Researcher: The target is the hydrogenase maturation protease from Chloroflexota.

Target sequence: MKSEKWVVGIGNPLRGDDGAGWAVVEALAELTVGPMQTVCVHQLLPELLDTIHTAERVIFVDASVDGEPGSVMVTSIQPTPDGPASSHQLHPAVLLAMGGELYGRMPPATLITITGQDFGYQEQLSPPVQQAVAAAVCQIEKMMQAKEPVL

Starting minibinder: GIIERLYEYLPAFVEYTLEYAEDQIRKERGFSDEEKEELRRRAEERIRREAERFLRFIERMKEREERRRRRRRR

A model of the two together, with the target as the first chain:
Amino acid sequence: MKSEKWVVGIGNPLRGDDGAGWAVVEALAELTVGPMQTVCVHQLLPELLDTIHTAERVIFVDASVDGEPGSVMVTSIQPTPDGPASSHQLHPAVLLAMGGELYGRMPPATLITITGQDFGYQEQLSPPVQQAVAAAVCQIEKMMQAKEPVL
Amino acid sequence: GIIERLYEYLPAFVEYTLEYAEDQIRKERGFSDEEKEELRRRAEERIRREAERFLRFIERMKEREERRRRRRRR
């Protein structure tokens, strides 16, 4: 039985472009891609570690307010016990550090952020974020294939 | 230690779940007072279920840490 690859969508789909991570995950859930598992959460909580600590890899997908709307940023995450001082939410790097303390190791993890344009009370994504969601899905599909020595 | 840090995230979860219910209310322009109260009741019920699940997770991690400490003392 193969180890599972996890994709975690983060955000609030009722707040416009803050739903970008959920939209990526929902699009991935409709595709047939190897041993991939998906989950959507409003925020990261330490109990997620039960789900992801044995994964082959984890991809987090979230919205960002930094940068140009519609930008897709891909960052390899290192565990960091002290996250951003101004953050009210658990950052993926802090979650990984907690997992390392509890389980002794954690899978490699990537953070994908999509820069939003409009975070108002609506369920629709802005046009640049709709395009970014499609791009992020392609990025994740490529990452799912990168482990196998093909060609 | 790590167990105390786990407990510290419970209030943020409660706060966020209530804010999500308020976002649903703001999104729906036509909600009656009864519909708003129902959404708030659903949020309270969800908080109870998920807080209980989170507390069980913390208890499992606490037991795991206690077993690991006993093995190291031998």

None of these binders has been made or tested, so every structure and binding effect is a prediction.

The first step is Met61Tyr+Arg64Leu. Met61 rests against target Leu102 and Tyr103, while Arg64 touches that tyrosine and hydrogen-bonds to that leucine's backbone. What happens?

Modeller: Computed binding goes down, so the starting design remains the template. The variant has no reliable pose, and neither replacement can be singled out.

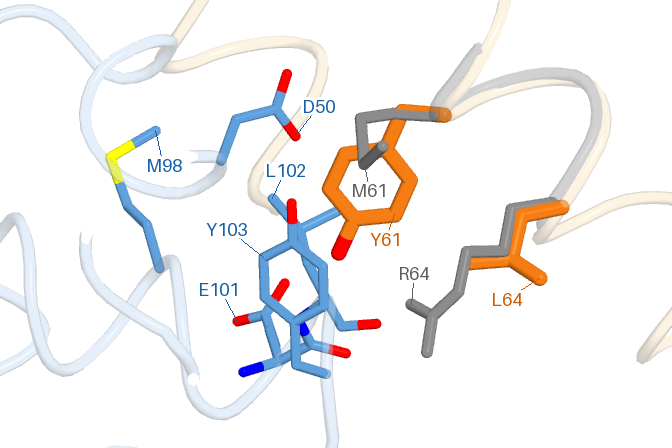
Met61Tyr+Arg64Leu overlaid on the earlier pose near target Leu102 and Tyr103, with old side chains gray, new ones orange and target residues blue. Here and below, any dashes link polar atoms that lie close in one sampled model; a bond that most other predictions lack is treated as absent in the text.

Researcher: And Asp23His+Phe57His? Asp23 hydrogen-bonds to target Asn12 and touches Leu14 and Tyr121; binder Phe57 covers target Pro46, Glu47 and Asp50.

Modeller: That is far inferior by the score, again without a dependable pose. Histidine may substitute poorly for the carboxylate, the nonpolar ring, or both.

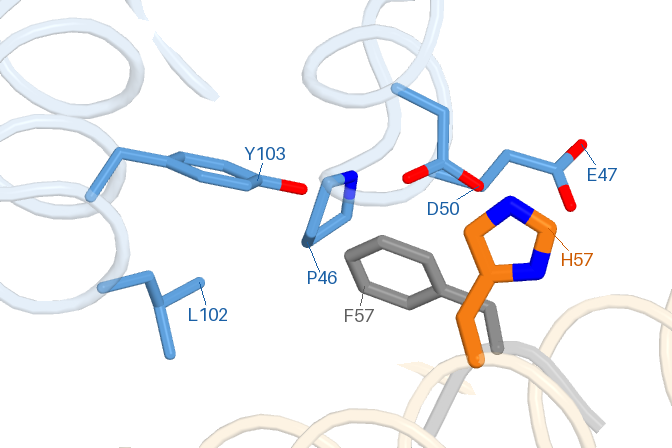
Phe57His overlaid on the earlier pose near target Pro46, Glu47 and Asp50.

Researcher: Binder Lys27 lies against target Leu14 and forms a salt bridge with Glu123. What does Lys27Tyr do?

Modeller: Computed binding hardly moves, and the template stays. The tyrosine contacts target Leu14, Gln122 and Glu123, hydrogen-bonding to the last, which may offset the lost charge pair.

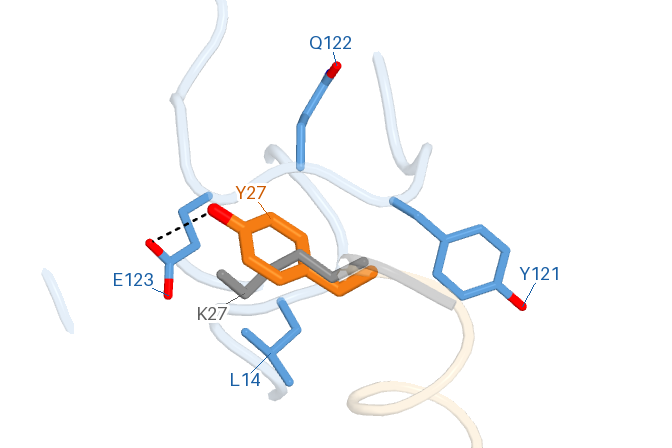
Lys27Tyr beside target Leu14, Gln122 and Glu123.

Researcher: What about Lys27Arg, at the same site?

Modeller: It is level by the score and is not kept. Arginine only grazes target Leu14 and Glu123, suggesting that the lysine's salt bridge contributes little.

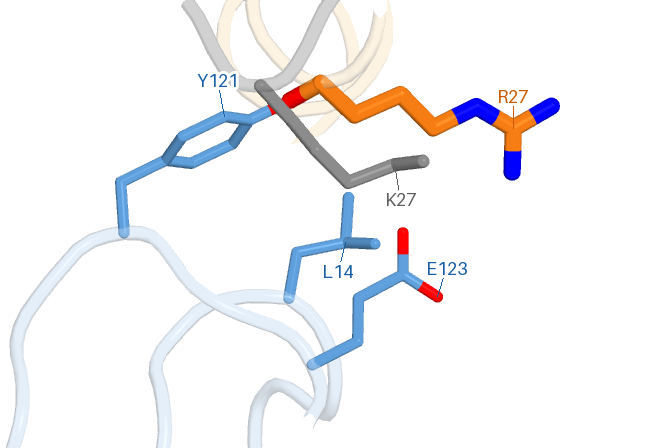
Lys27Arg near target Leu14 and Glu123.

Researcher: Next is Thr17Ser, in the first helix. Thr17 has no stable contact with the target.

Modeller: Computed binding goes up sharply, and this becomes the template. Ser17 hydrogen-bonds to target Gln43 and the binder repositions: its Phe13 meets target Gln43, its Tyr16 meets target His88, and its Gln24 hydrogen-bonds to target Arg15. Removing one methyl group may give the helix room to settle differently.

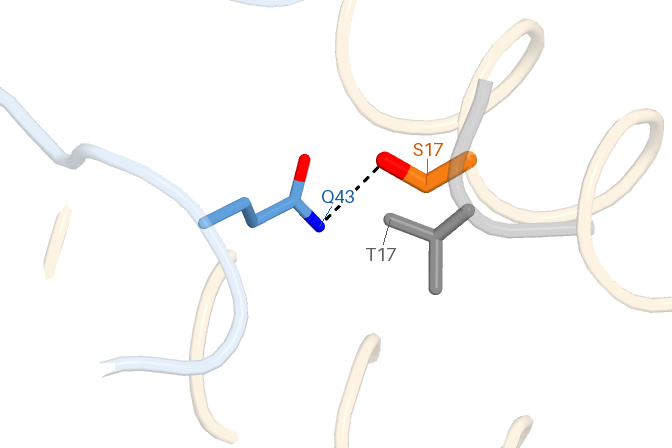
Thr17Ser beside target Gln43, with the old binder overlaid on the new pose.

Researcher: How about Phe54Val+Arg64Tyr? Phe54 touches target Pro46, and binder Arg64 still engages target Leu102 and Tyr103.

Modeller: The pair is computed to be neutral, leaving the template alone. Val54 contacts target Leu45 and Pro46, while binder Tyr64 just brushes target Leu102. Binder Ser17 loses its hydrogen bond, so that bond may not be serine's main contribution.

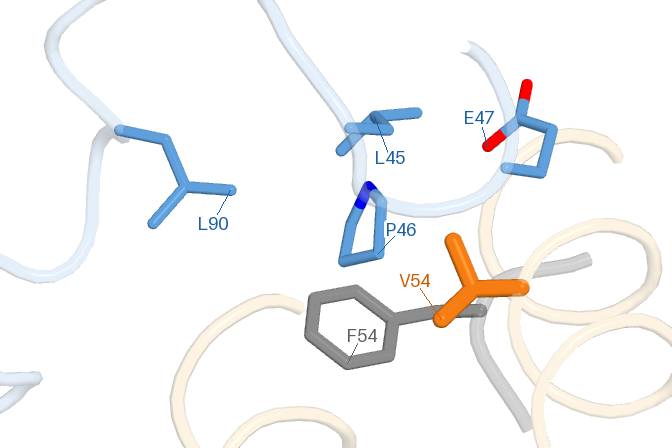
Phe54Val near target Leu45 and Pro46.

Researcher: Then Gln24Leu, where the glutamine touches and hydrogen-bonds to target Arg15?

Modeller: It is expected to hurt. Leucine still touches the arginine but cannot accept a hydrogen bond through its side chain, a likely cause.

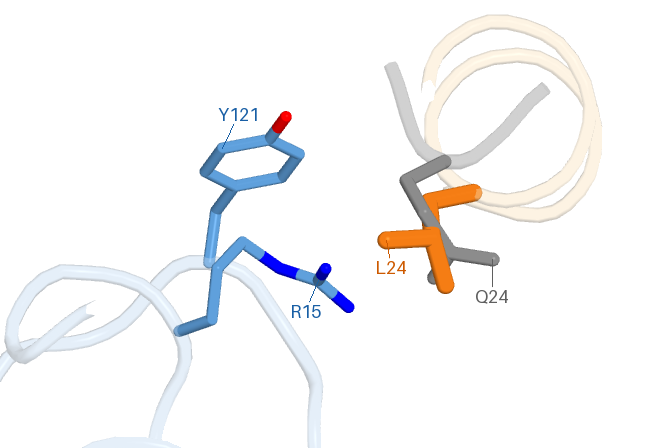
Gln24Leu beside target Arg15 and Tyr121.

Researcher: Binder Phe13 sits against target Gln43 and Leu45. How does Phe13Thr fare?

Modeller: It is computed to be unfavorable. Threonine keeps both neighbors and its backbone hydrogen-bonds to Gln43, but the pose changes and contacts with target His88 and Arg15 disappear. The large ring probably helps position the helix.

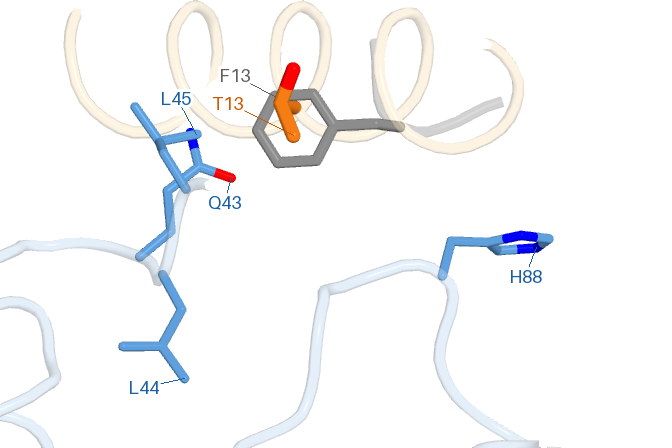
Phe13Thr near target Gln43, Leu45 and His88.

Researcher: Consider Glu50Trp+Arg60Phe, in the second helix. Glu50 hydrogen-bonds to target Gln43 and touches Leu45; binder Arg60 forms a salt bridge with target Asp50.

Modeller: Computed binding goes down. In a shifted pose, the tryptophan touches target Leu45 and hydrogen-bonds to Glu47, but the phenylalanine finds no lasting partner. The salt bridge from binder Arg5 to target Glu101 also breaks, so lost charge pairing may contribute.

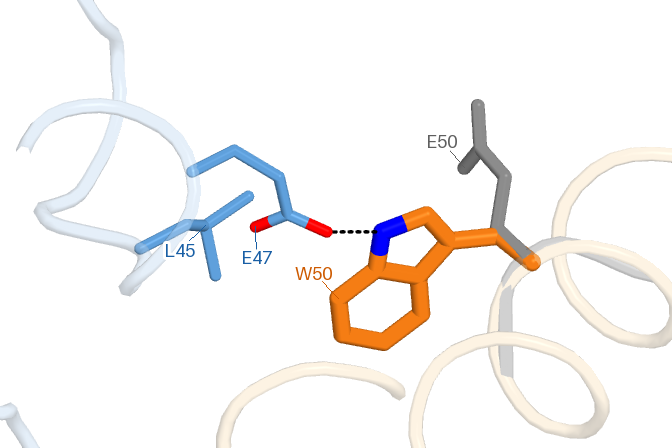
Glu50Trp near target Leu45 and Glu47, with the old binder overlaid on the new pose.

Researcher: And Ile25Trp+Arg64Met? Ile25 leans on target Tyr121, and binder Arg64 has its bond to the backbone of target Leu102.

Modeller: This step is inferior by the score. The binder shifts, with the tryptophan making no consistent contact and the methionine skimming target Glu101 and Leu102. Either loss could matter.

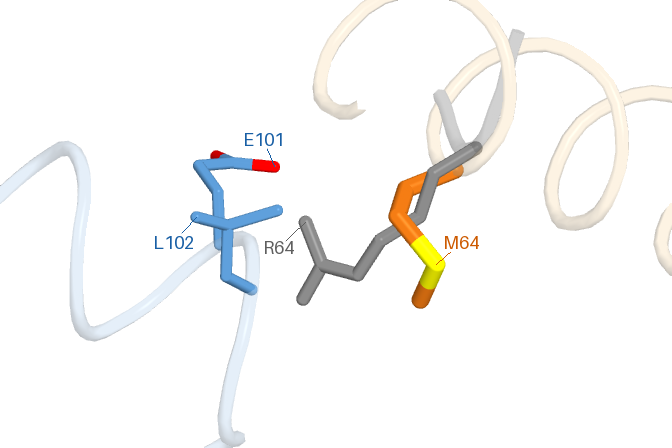
Arg64Met near target Glu101 and Leu102, with the old binder overlaid on the new pose.

Researcher: Now Tyr9Leu+Ala43Glu. Tyr9 contacts target Leu90 and Met98, while binder Ala43 has no regular partner on the target.

Modeller: Together they are expected to help, and both enter the template. Leu9 scarcely reaches target Met98, but binder Glu43 hydrogen-bonds to target Asn12 and Tyr121. The longer polar side chain plausibly spans a gap that alanine cannot, though neither replacement appears alone.

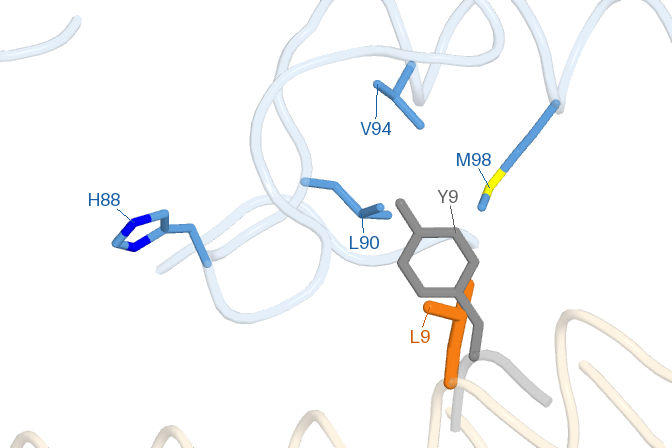
Tyr9Leu near target Leu90 and Met98.

Researcher: What of Gln24Asp+Ile25Leu? Both old residues touch target Tyr121, and the glutamine hydrogen-bonds to target Arg15.

Modeller: They are computed to be unfavorable. Both still touch Tyr121, and the aspartate gains a salt bridge with Arg15. However, hydrogen bonds vanish from binder Glu28 to target Tyr121's backbone and from binder Glu43 to target Asn12, perhaps outweighing that gain.

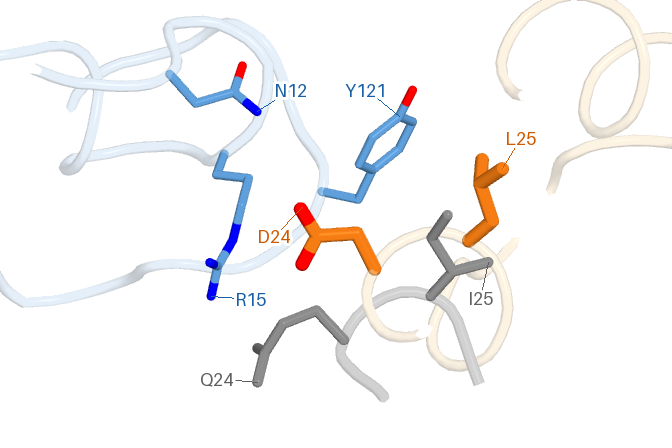
Gln24Asp+Ile25Leu near target Asn12, Arg15 and Tyr121.

Researcher: Binder Ser17 now makes only glancing contact with target Gln43. What follows from Ser17Leu?

Modeller: Computed binding goes down steeply. Leucine makes no sustained target contact, and the binder moves, losing packing with target His88 and hydrogen bonds to Arg15. Serine outranks both threonine and leucine, so small size seems important here.

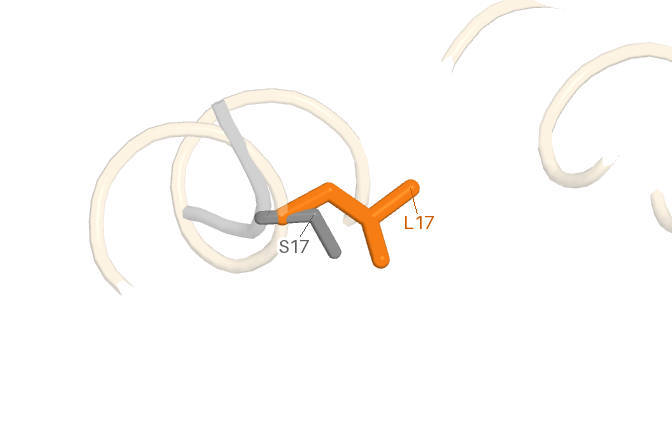
Ser17Leu, with the old binder overlaid on the new pose.

Researcher: And Leu9Phe+Gln24Met? Leu9 grazes target Met98; binder Gln24 bonds to target Arg15 and touches Tyr121.

Modeller: The combination is expected to hurt. Phenylalanine reaches target Leu90, but methionine merely rests on target Arg15, without the hydrogen bond or the Tyr121 contact. Glutamine's mix of length and polarity may be what each of its substitutes lacks.

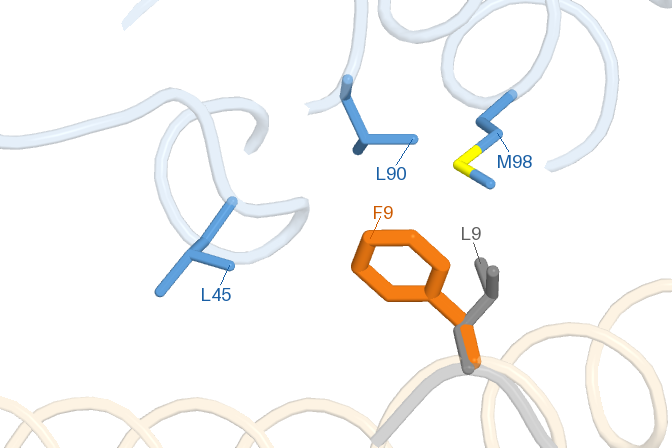
Leu9Phe near target Leu45, Leu90 and Met98.

Researcher: Take Tyr20Glu+Phe54Leu. Tyr20 hydrogen-bonds to target Arg15, and binder Phe54 lies on target Leu45 and Pro46.

Modeller: This is superior by the score and becomes the template. Glu20 forms a salt bridge with target Arg15, while binder Leu54 keeps only the contact with target Pro46. A carboxylate should suit arginine's positive charge, but the credit belongs to the pair.

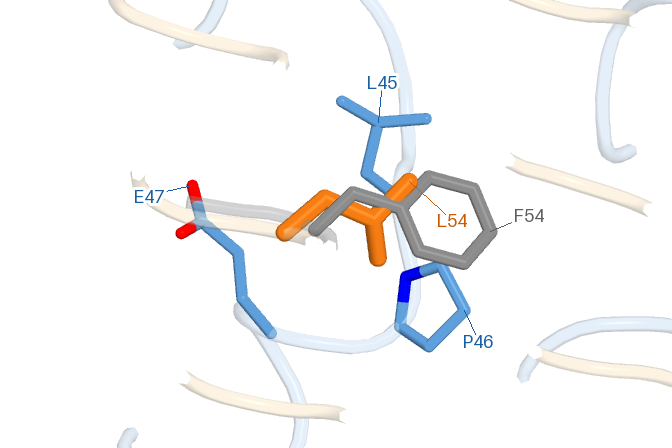
Phe54Leu beside target Leu45, Pro46 and Glu47.

Researcher: What about Ile2Phe+Glu43Trp? Ile2 touches target Glu101 and Leu102; binder Glu43 hydrogen-bonds to target Asn12 and Tyr121.

Modeller: It is computed to be strongly unfavorable. Phenylalanine keeps those neighbors and adds target Met98, whereas tryptophan trades both hydrogen bonds for contact with target Leu14. Binder Ile25 also leaves target Tyr121. Disruption around that tyrosine is a likely cause, though the two effects are not separated.

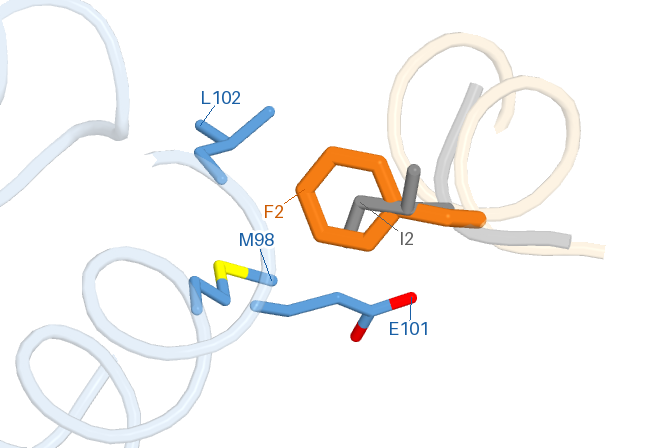
Ile2Phe near target Met98, Glu101 and Leu102.

Researcher: Which design is best overall?

Modeller: The template carrying Tyr9Leu+Thr17Ser+Tyr20Glu+Ala43Glu+Phe54Leu. Its computed binding is far above the starting design's, and its interface is confidently predicted.

Final sequence: GIIERLYELLPAFVEYSLEEAEDQIRKERGFSDEEKEELRRREEERIRREAERLLRFIERMKEREERRRRRRRR

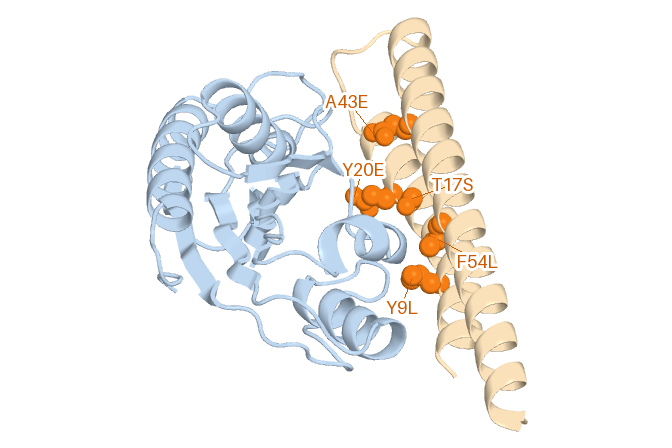
The final complex, with the target pale blue, the binder pale orange and changed side chains as orange spheres.

Researcher: So what does this target want from a binder?

Modeller: The predictions favor polar partners for its loops: binder Glu20 and Gln24 for target Arg15, and binder Glu43 for target Asn12 and Tyr121, although both glutamates arrive in paired steps. Binder Ile25, Phe31 and Leu39 supply nonpolar surface around that tyrosine. Single replacements give the clearest support to a small serine at binder position 17, a large ring at 13 and glutamine at 24.

Along the target's helices, the favored design covers Pro46 and Leu102 with hydrophobic side chains at binder positions 2, 6, 9, 54, 57 and 61. Binder Arg5, Arg53 and Arg60 pair with target Glu101, Glu47 and Asp50, respectively.

The predictions argue against bulk at binder position 17, threonine at 13 and nonpolar side chains at 24. Less certainly, they also warn against exchanging the charged residues at 43, 50 and 60 for aromatic rings.